Reading a nanobody interface, one mutant at a time

The target is a bacterial HEAT repeat domain-containing protein: MDEELKKRLAKDTDGLLTYEYIANHIGECDDIIGQLVDNMIKVDPNGQFTVSAARYLAAIGREKYAPQIDALIAAAIDKDRERRYIGDLLQSIWGDDYAQRAEELSASDNNFRRIYKRLFPASAI

The starting binder is a nanobody, numbered sequentially rather than by an antibody scheme: EVQLLESGGGEVQPGGSLRLSCAASGFTISLSLISWYRQAPGKQREWVSVIIGKGKIDYAESVKGRFTISRDNAKNTLYLQMSSLRAEDTAVYYCAKGMMLGFDIFYRYWGQGTLVTVKP

The two are predicted to dock like this:
């Protein structure tokens, strides 16, 4: 990551600037995508833009950005203690039919299980 | 630098066809969320079609079955093939690059537009 970009991203207080940079330079920033994701996770206090970035990367290049998506999802679960944002991941990551597939997905995907249990605790008894 | 440049607009008779192009630079179009929008004189800008990443595609109901969105990844160019054109399709057509923000899509970069006129 060059020094000019480091200076720009140093002003990022919530992850929005870093997310905008990723979205605007997608496919042109792959050599530094890991550093950009790390910066988002560092500065995002509540998961808002961490969730937005995970959804965006999954929509445009799920296989290509799988490691970054996984890191963003894990970070969002840790950050979004008030459950304001992580629900948006359900449809975006696991599809429109995630609720019909919830038992299967909970058994095979730890991140799905963690999010679904947090959002629907009565169903997890 | 992110830039979008539309072309291919012109005059056409009802029932005719046109293909619009949107040349993209500064980003990889095949990894992007890109839409066509249009704005008829005196009206609000309206969404026409979107392509997301590897090929999720959707259309406004008013153009479904008549318009086809596509792209050429080697040329980094988006297309809108318009057929069975009607007078109500007369508008300035824009391509726009977006990103997800909550449940909304935010379109930060827009082309200058290309005019399509369907003669009565």

Nothing here is measured; every structure and outcome is a computed prediction.

In the starting binder, our first baseline, I52 in CDR2 rests on target A59, and M99 in CDR3 nestles among target Y19, E20, A23 and Y56. With I52F and M99V, is predicted binding tightened or loosened? Loosened greatly, by the look of it. No reliable bound arrangement emerges. Phenylalanine may crowd A59, or valine may lack methionine's reach, but the pair cannot be separated here.

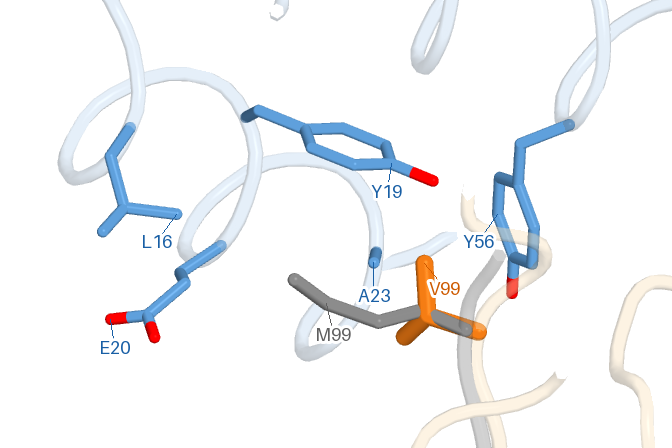
M99V is overlaid on the baseline pose near target Y19, E20, A23 and Y56, with the old side chain gray, the new orange and the target blue. Throughout, dashed lines are the polar contacts of just the one model drawn; the text counts only contacts that most of the models share.

Binder T28 hydrogen-bonds to target E28 and the I26 backbone, binder G53 grazes target A59 and I60, and binder L101 leans on target F49. Should the T28E, G53D, L101K mutant bind less or more avidly than the baseline? Far less avidly, the prediction says, and its placement is uncertain. The new glutamate may be repelled by target E28, while the other two charges land beside nonpolar surface.

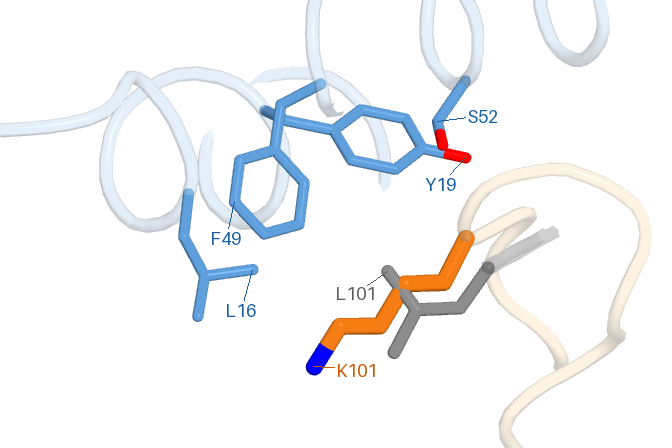
L101K is overlaid on the baseline pose beside target L16, Y19 and F49.

Binder G26 skims target N24, H25 and E28, and binder L33 skims target Y56 and I60. Binder K97 hydrogen-bonds to the target's A23 backbone and lies against N24. How would binding shift with G26D, L33V and K97Q? It would be expected to weaken sharply. There is no dependable complex to inspect, though an aspartate near target E28 is one plausible liability.

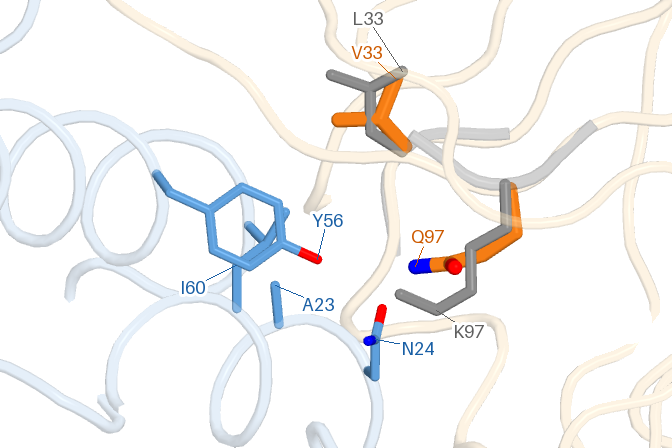
K97Q and L33V are overlaid on the baseline pose near target A23, N24, Y56 and I60.

Binder K54 in CDR2 brushes target I60 and E63, while F103 in CDR3 sits against target D88. Do K54L and F103L raise predicted binding? They do, and this mutant becomes the baseline. L54 lightly contacts target I60 and G61, and L103 still meets D88. Leucine may simply fit more easily at either site, but such similar contacts do not explain the gain.

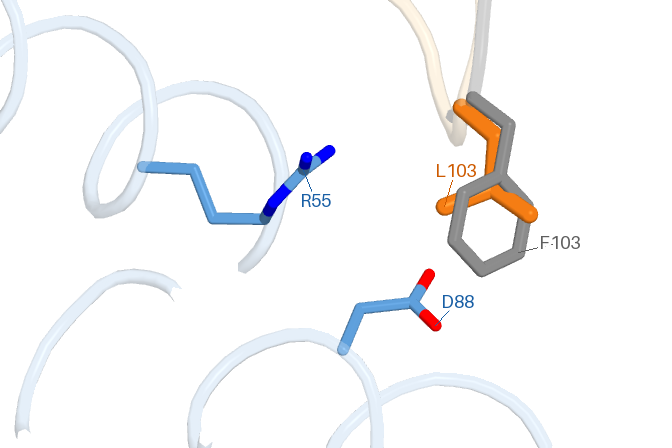
F103L is shown with target R55 and D88.

In CDR1, binder L31 contacts target I26 and K64, and binder S32 just reaches target I26, Y56 and I60. Binder M100 lies across target R55, Y56 and A59, its backbone hydrogen-bonded to Y19. If you were weighing an order for L31F, S32I and M100L, would you expect better or worse binding? Worse; predicted binding drops steeply, and no convincing pose remains. Added bulk may crowd CDR1, or branched leucine may fit poorly where flexible methionine lies.

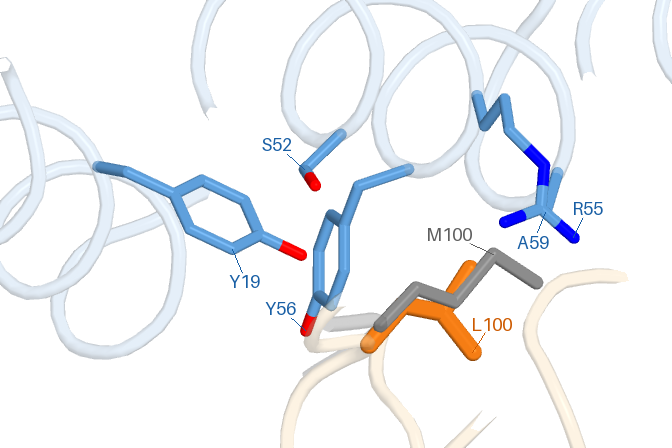
M100L is shown among target Y19, R55, Y56 and A59.

Binder I52 rests on target A59, binder L54 grazes target I60 and G61, and binder G98 grazes target Y56. With I52L, L54A and G98K, is modelled binding tightened or loosened? Loosened, and by a lot. The mutant cannot be placed with confidence. A long lysine where there was no side chain could disturb CDR3, although the CDR2 substitutions may contribute.

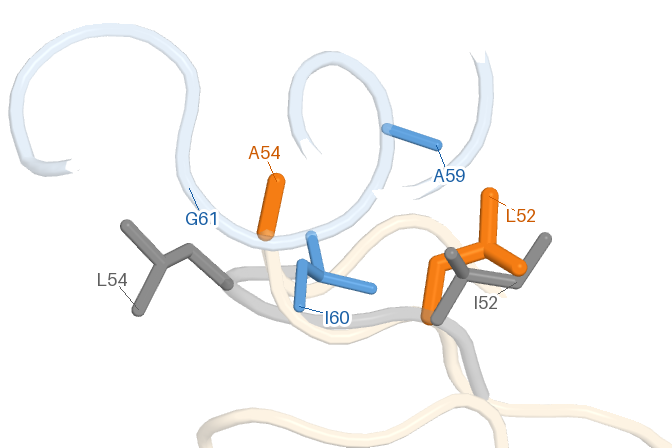
I52L and L54A are overlaid on the baseline pose beside target A59, I60 and G61.

Binder L54 lies near target I60, the backbone of binder M100 bonds to target Y19, and binder L103 meets target D88. Should L54E, M100P and L103F together bind less or more avidly? Much less avidly, by prediction, with no clear docking position. Proline is a natural suspect, since it restricts the backbone, lacks an amide hydrogen and cannot cover the surface that methionine does.

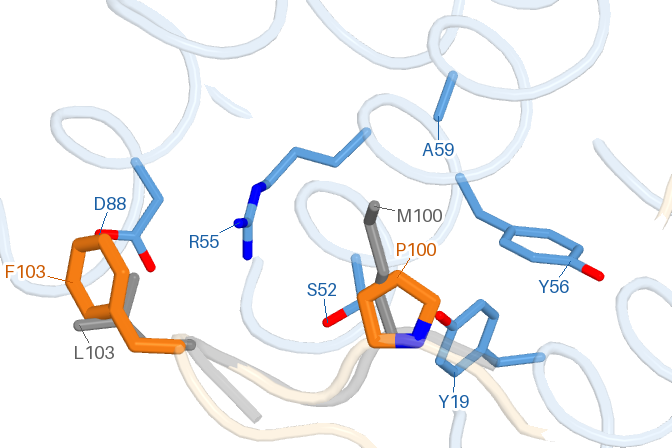
M100P and L103F are shown with target Y19, R55, Y56 and D88.

Binder G53 in CDR2 makes only glancing contact with target A59 and I60. How would binding shift with G53R alone? It would likely weaken severely, as the computed complex loses any trustworthy pose. This time one substitution is responsible. Glycine probably allows a close approach to the target helix, or a loop shape, that arginine cannot match. Light contact need not mean spare room.

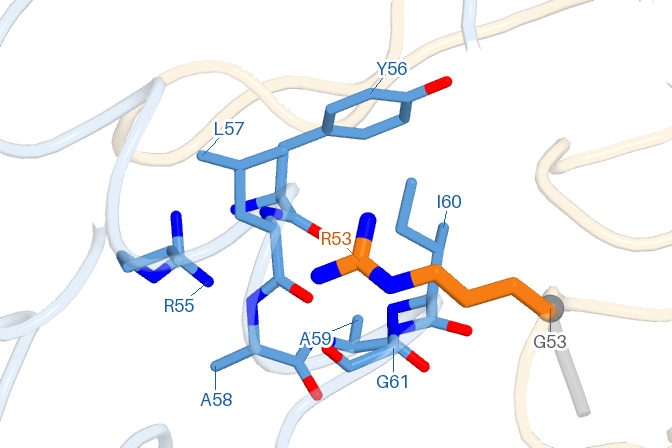
G53R is overlaid on the baseline pose along target R55 through G61.

Binder L31 touches target I26 and K64, binder M100 spans target R55, Y56 and A59, and binder L101 meets target Y19 and F49. Do L31Y, M100P and L101F raise predicted binding? They don't; they lower it drastically, leaving the binding mode unresolved. A second loss with M100P adds to the suspicion against proline, but either new ring could also be too bulky.

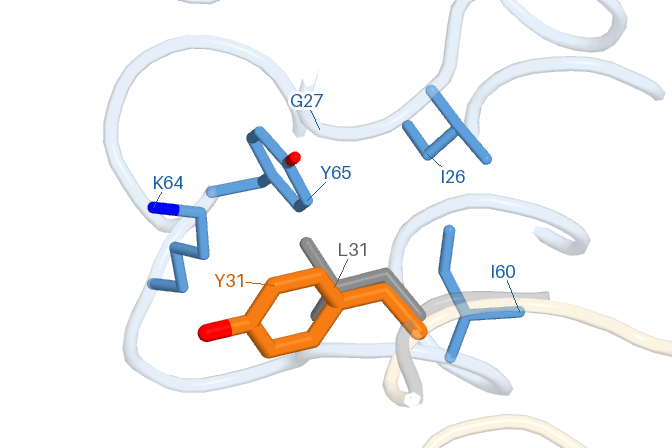
L31Y is overlaid on the baseline pose near target I26, I60, K64 and Y65.

Binder K97, at the base of CDR3, hydrogen-bonds to the target's A23 backbone and presses on N24. Before ordering K97L, would you expect it to bind better or worse? Better; predicted binding improves greatly, and K97L joins the baseline.

L97 only brushes A23 and N24. Elsewhere, binder R108 gains a salt bridge to target E20, while binder Y109 loses a hydrogen bond to target N24. Perhaps partly burying lysine's charge costs more than its hydrogen bond repays, or leucine lets the loop settle more favorably.

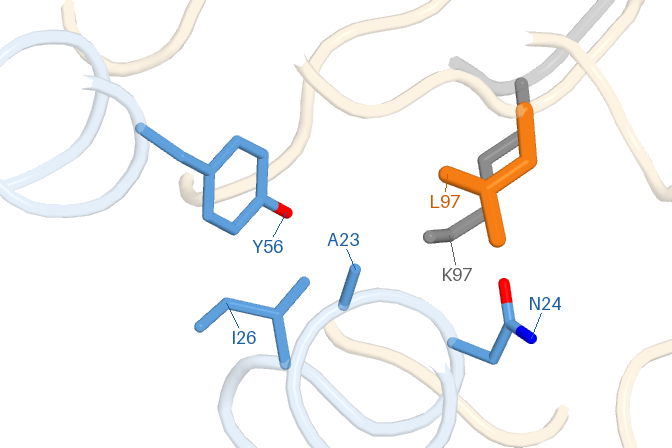
K97L is shown with target A23, N24, I26 and Y56.

Binder F27 lies against target H25, binder G98 skims target Y56, and binder L101 rests on target Y19 and F49. With F27H, G98R and L101V, is predicted binding tightened or loosened? Loosened markedly, it seems, and no credible complex results. G98 again receives a long, charged side chain that may not fit, while histidine and valine could each weaken packing against the target's rings.

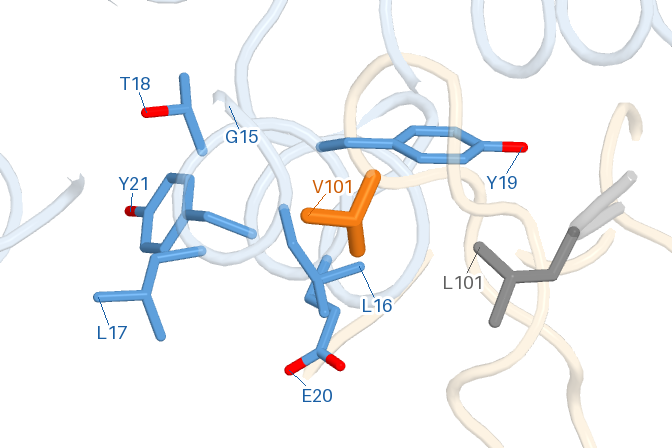
L101V is overlaid on the baseline pose near target L16, Y19 and E20.

Binder S32 grazes target I26 and I60, binder I52 contacts target A59, and binder M99 lies along target Y19, E20 and A23. Should the S32G, I52F, M99V mutant bind less or more avidly? Far less avidly, as modelled, with its position undetermined. I52F and M99V thus fare badly on this baseline too, and removing the serine side chain offers no rescue.

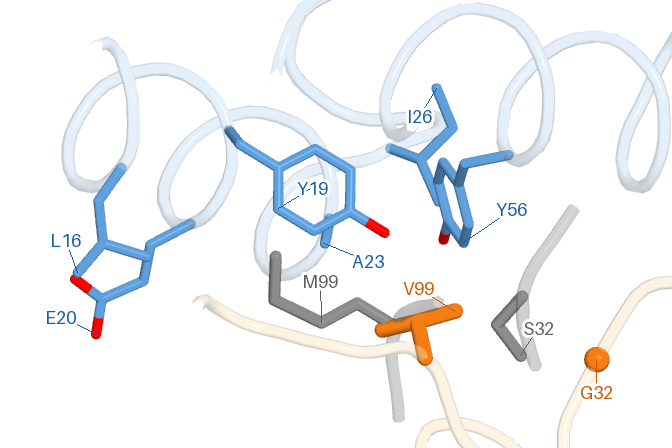
M99V and S32G are shown with target Y19, E20, A23 and I26.

Binder L31 leans on target K64, binder S32 skims target I26 and I60, and binder L103 meets target D88. How would binding shift with L31Y, S32G and L103F? It would be expected to weaken, though a bound pose survives. Y31 contacts I26 and K64, G32 grazes only I26, and F103 stays on D88. These contacts leave the loss unexplained. Its milder size hints that the earlier collapses involving these substitutions owe much to their companions.

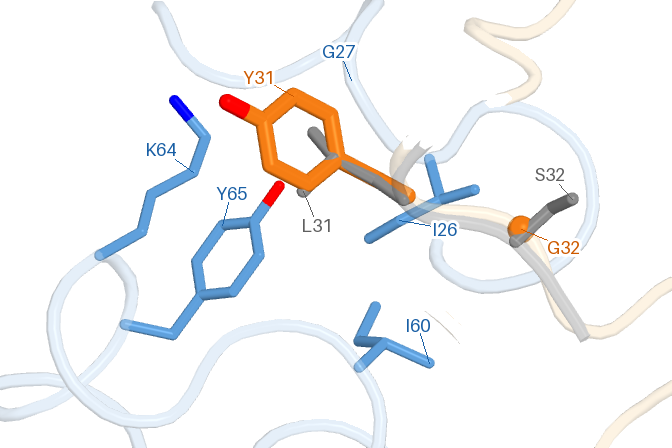
L31Y and S32G are shown near target I26, I60, K64 and Y65.

Binder R108 in CDR3 forms a salt bridge with target E20. Does R108N raise predicted binding? It doesn't; it lowers it sharply, and the nanobody has no well-defined placement. Short, neutral asparagine cannot make that charge pair, which suggests that this particular baseline depends on it.

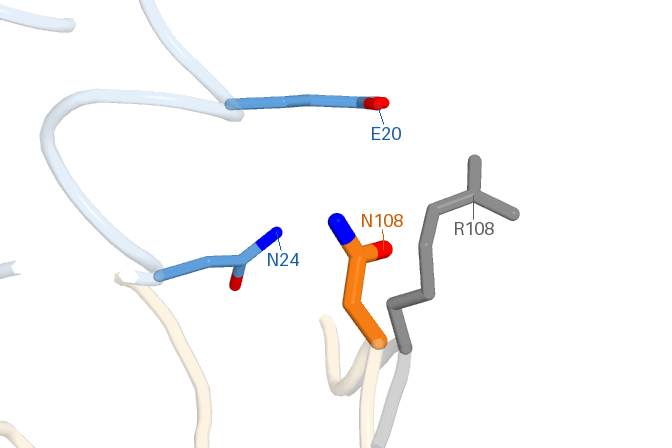
R108N is overlaid on the baseline pose beside target E20 and N24.

Binder T28 lies along a target loop, bonding backbone to backbone with I26, touching G27 and hydrogen-bonding to E28. Binder R108 still pairs with target E20. If you ordered T28R with R108N, should you expect better or worse binding? Much worse, according to the prediction, which yields no secure pose. Arginine could in principle pair with target E28, but here it does not offset R108N.

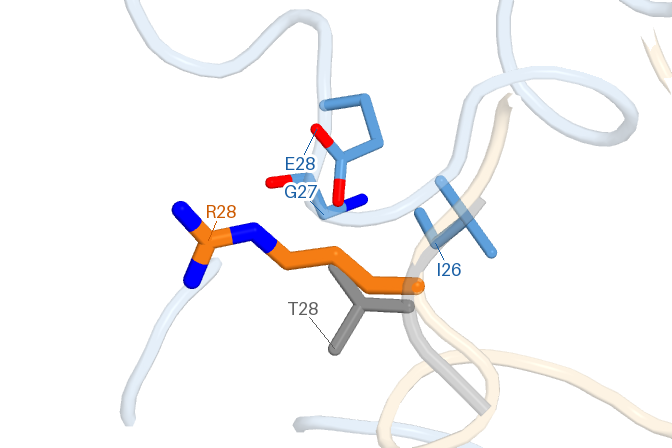
T28R is overlaid on the baseline pose beside target I26, G27 and E28.

Binder G26 brushes target N24, H25 and E28, and binder M99 covers target Y19, E20 and A23. With G26S and M99I, is computed binding tightened or loosened? Loosened heavily, with no reliable structure to examine. Isoleucine, like valine, branches close to the backbone and may fit this helix face less well than methionine. Serine could also strain a turn that prefers glycine.

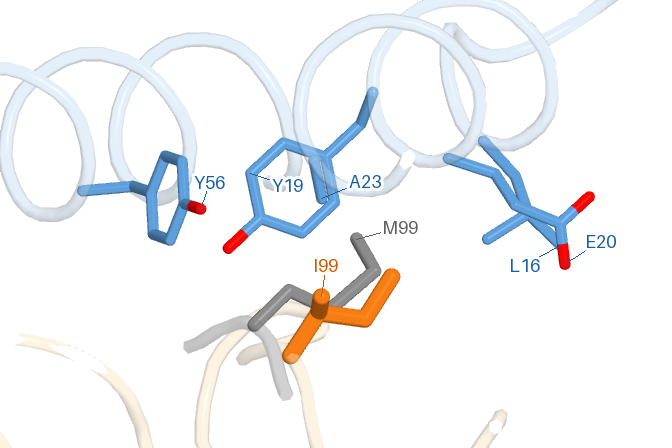
M99I is shown among target L16, Y19, E20, A23 and Y56.

Binder T28 holds the target loop from I26 to E28, binder L54 just reaches target I60, and binder R108 pairs with target E20. Should T28R, L54E and R108N together bind less or more avidly? More avidly, by prediction, and all three enter the baseline.

R28 keeps the backbone bond to I26, lies against G27 and E28, and forms a salt bridge with E28. N108 contacts and hydrogen-bonds to target N24. Since T28R and R108N fare badly as a pair, L54E makes the difference in this setting. Yet E54 still only grazes I60, so its contacts do not say why. An effect on overall charge balance is one possibility.

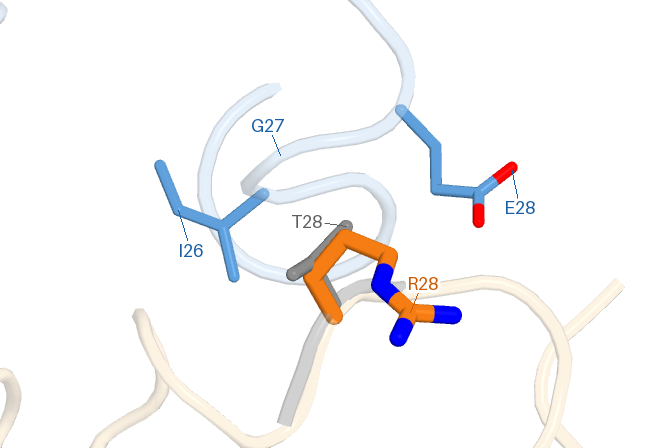
T28R is shown with target I26, G27 and E28.

Binder L31 rests against target K64. How would binding shift with L31I? It would probably not shift; the prediction is about level, so the baseline stays. I31 reaches target I26, I60, K64 and Y65, and binder M100 gains contact with target A59, but binder R28 loses its salt bridge to target E28. The gains and the loss may cancel.

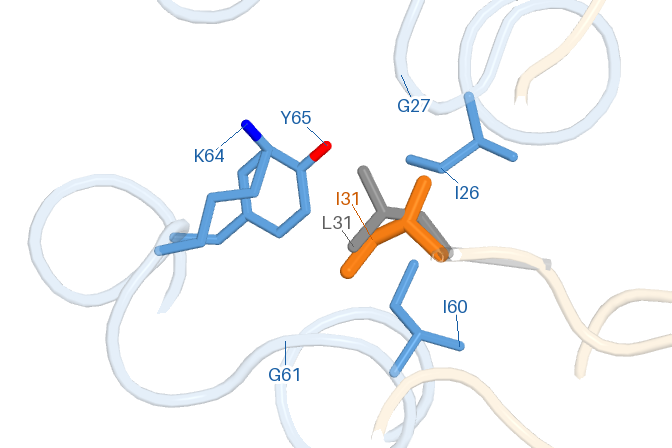
L31I is shown among target I26, I60, K64 and Y65.

The best design overall carries T28R, K54E, K97L, F103L and R108N relative to the start. It has a confidently modelled interface and is predicted to bind far better.

Its sequence is: EVQLLESGGGEVQPGGSLRLSCAASGFRISLSLISWYRQAPGKQREWVSVIIGEGKIDYAESVKGRFTISRDNAKNTLYLQMSSLRAEDTAVYYCALGMMLGLDIFYNYWGQGTLVTVKP

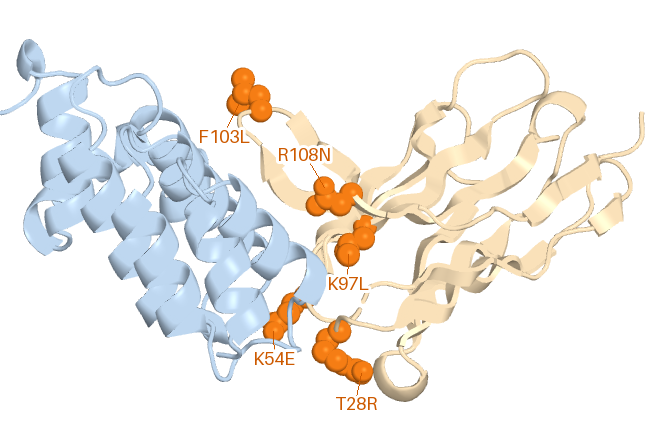
The whole final complex shows the target in pale blue and the binder in pale orange, with side chains that differ from the start as orange spheres.

What, then, does this target want from a binder? The predictions favor a hydrophobic CDR3 stretch laid across its helices. Flexible binder M99 covers target Y19, E20, A23 and Y56, binder M100 covers target R55 and Y56, and binder L101 meets target Y19 and F49. The binder's backbone adds hydrogen bonds from M100 to Y19 and from G102 to target S52 and R55. Around this center, binder F27 sets its ring against target H25 and I26, aliphatic L31 and I52 meet target K64 and A59 respectively, and binder V2 and Y109 contact target N24.

Leucine over lysine at binder position 97 is the clearest single gain, while leucine at 103 is supported only in combination. The polar positions are best treated as a set: binder R28 and N108 are favored when E54 accompanies them, and otherwise R108 is better kept for its pairing with target E20.

The predictions argue directly against arginine at binder position 53. More tentatively, because these substitutions always come with others, they discourage long charged side chains at 98, valine or isoleucine at 99, proline or leucine at 100, and replacing I52 or L101.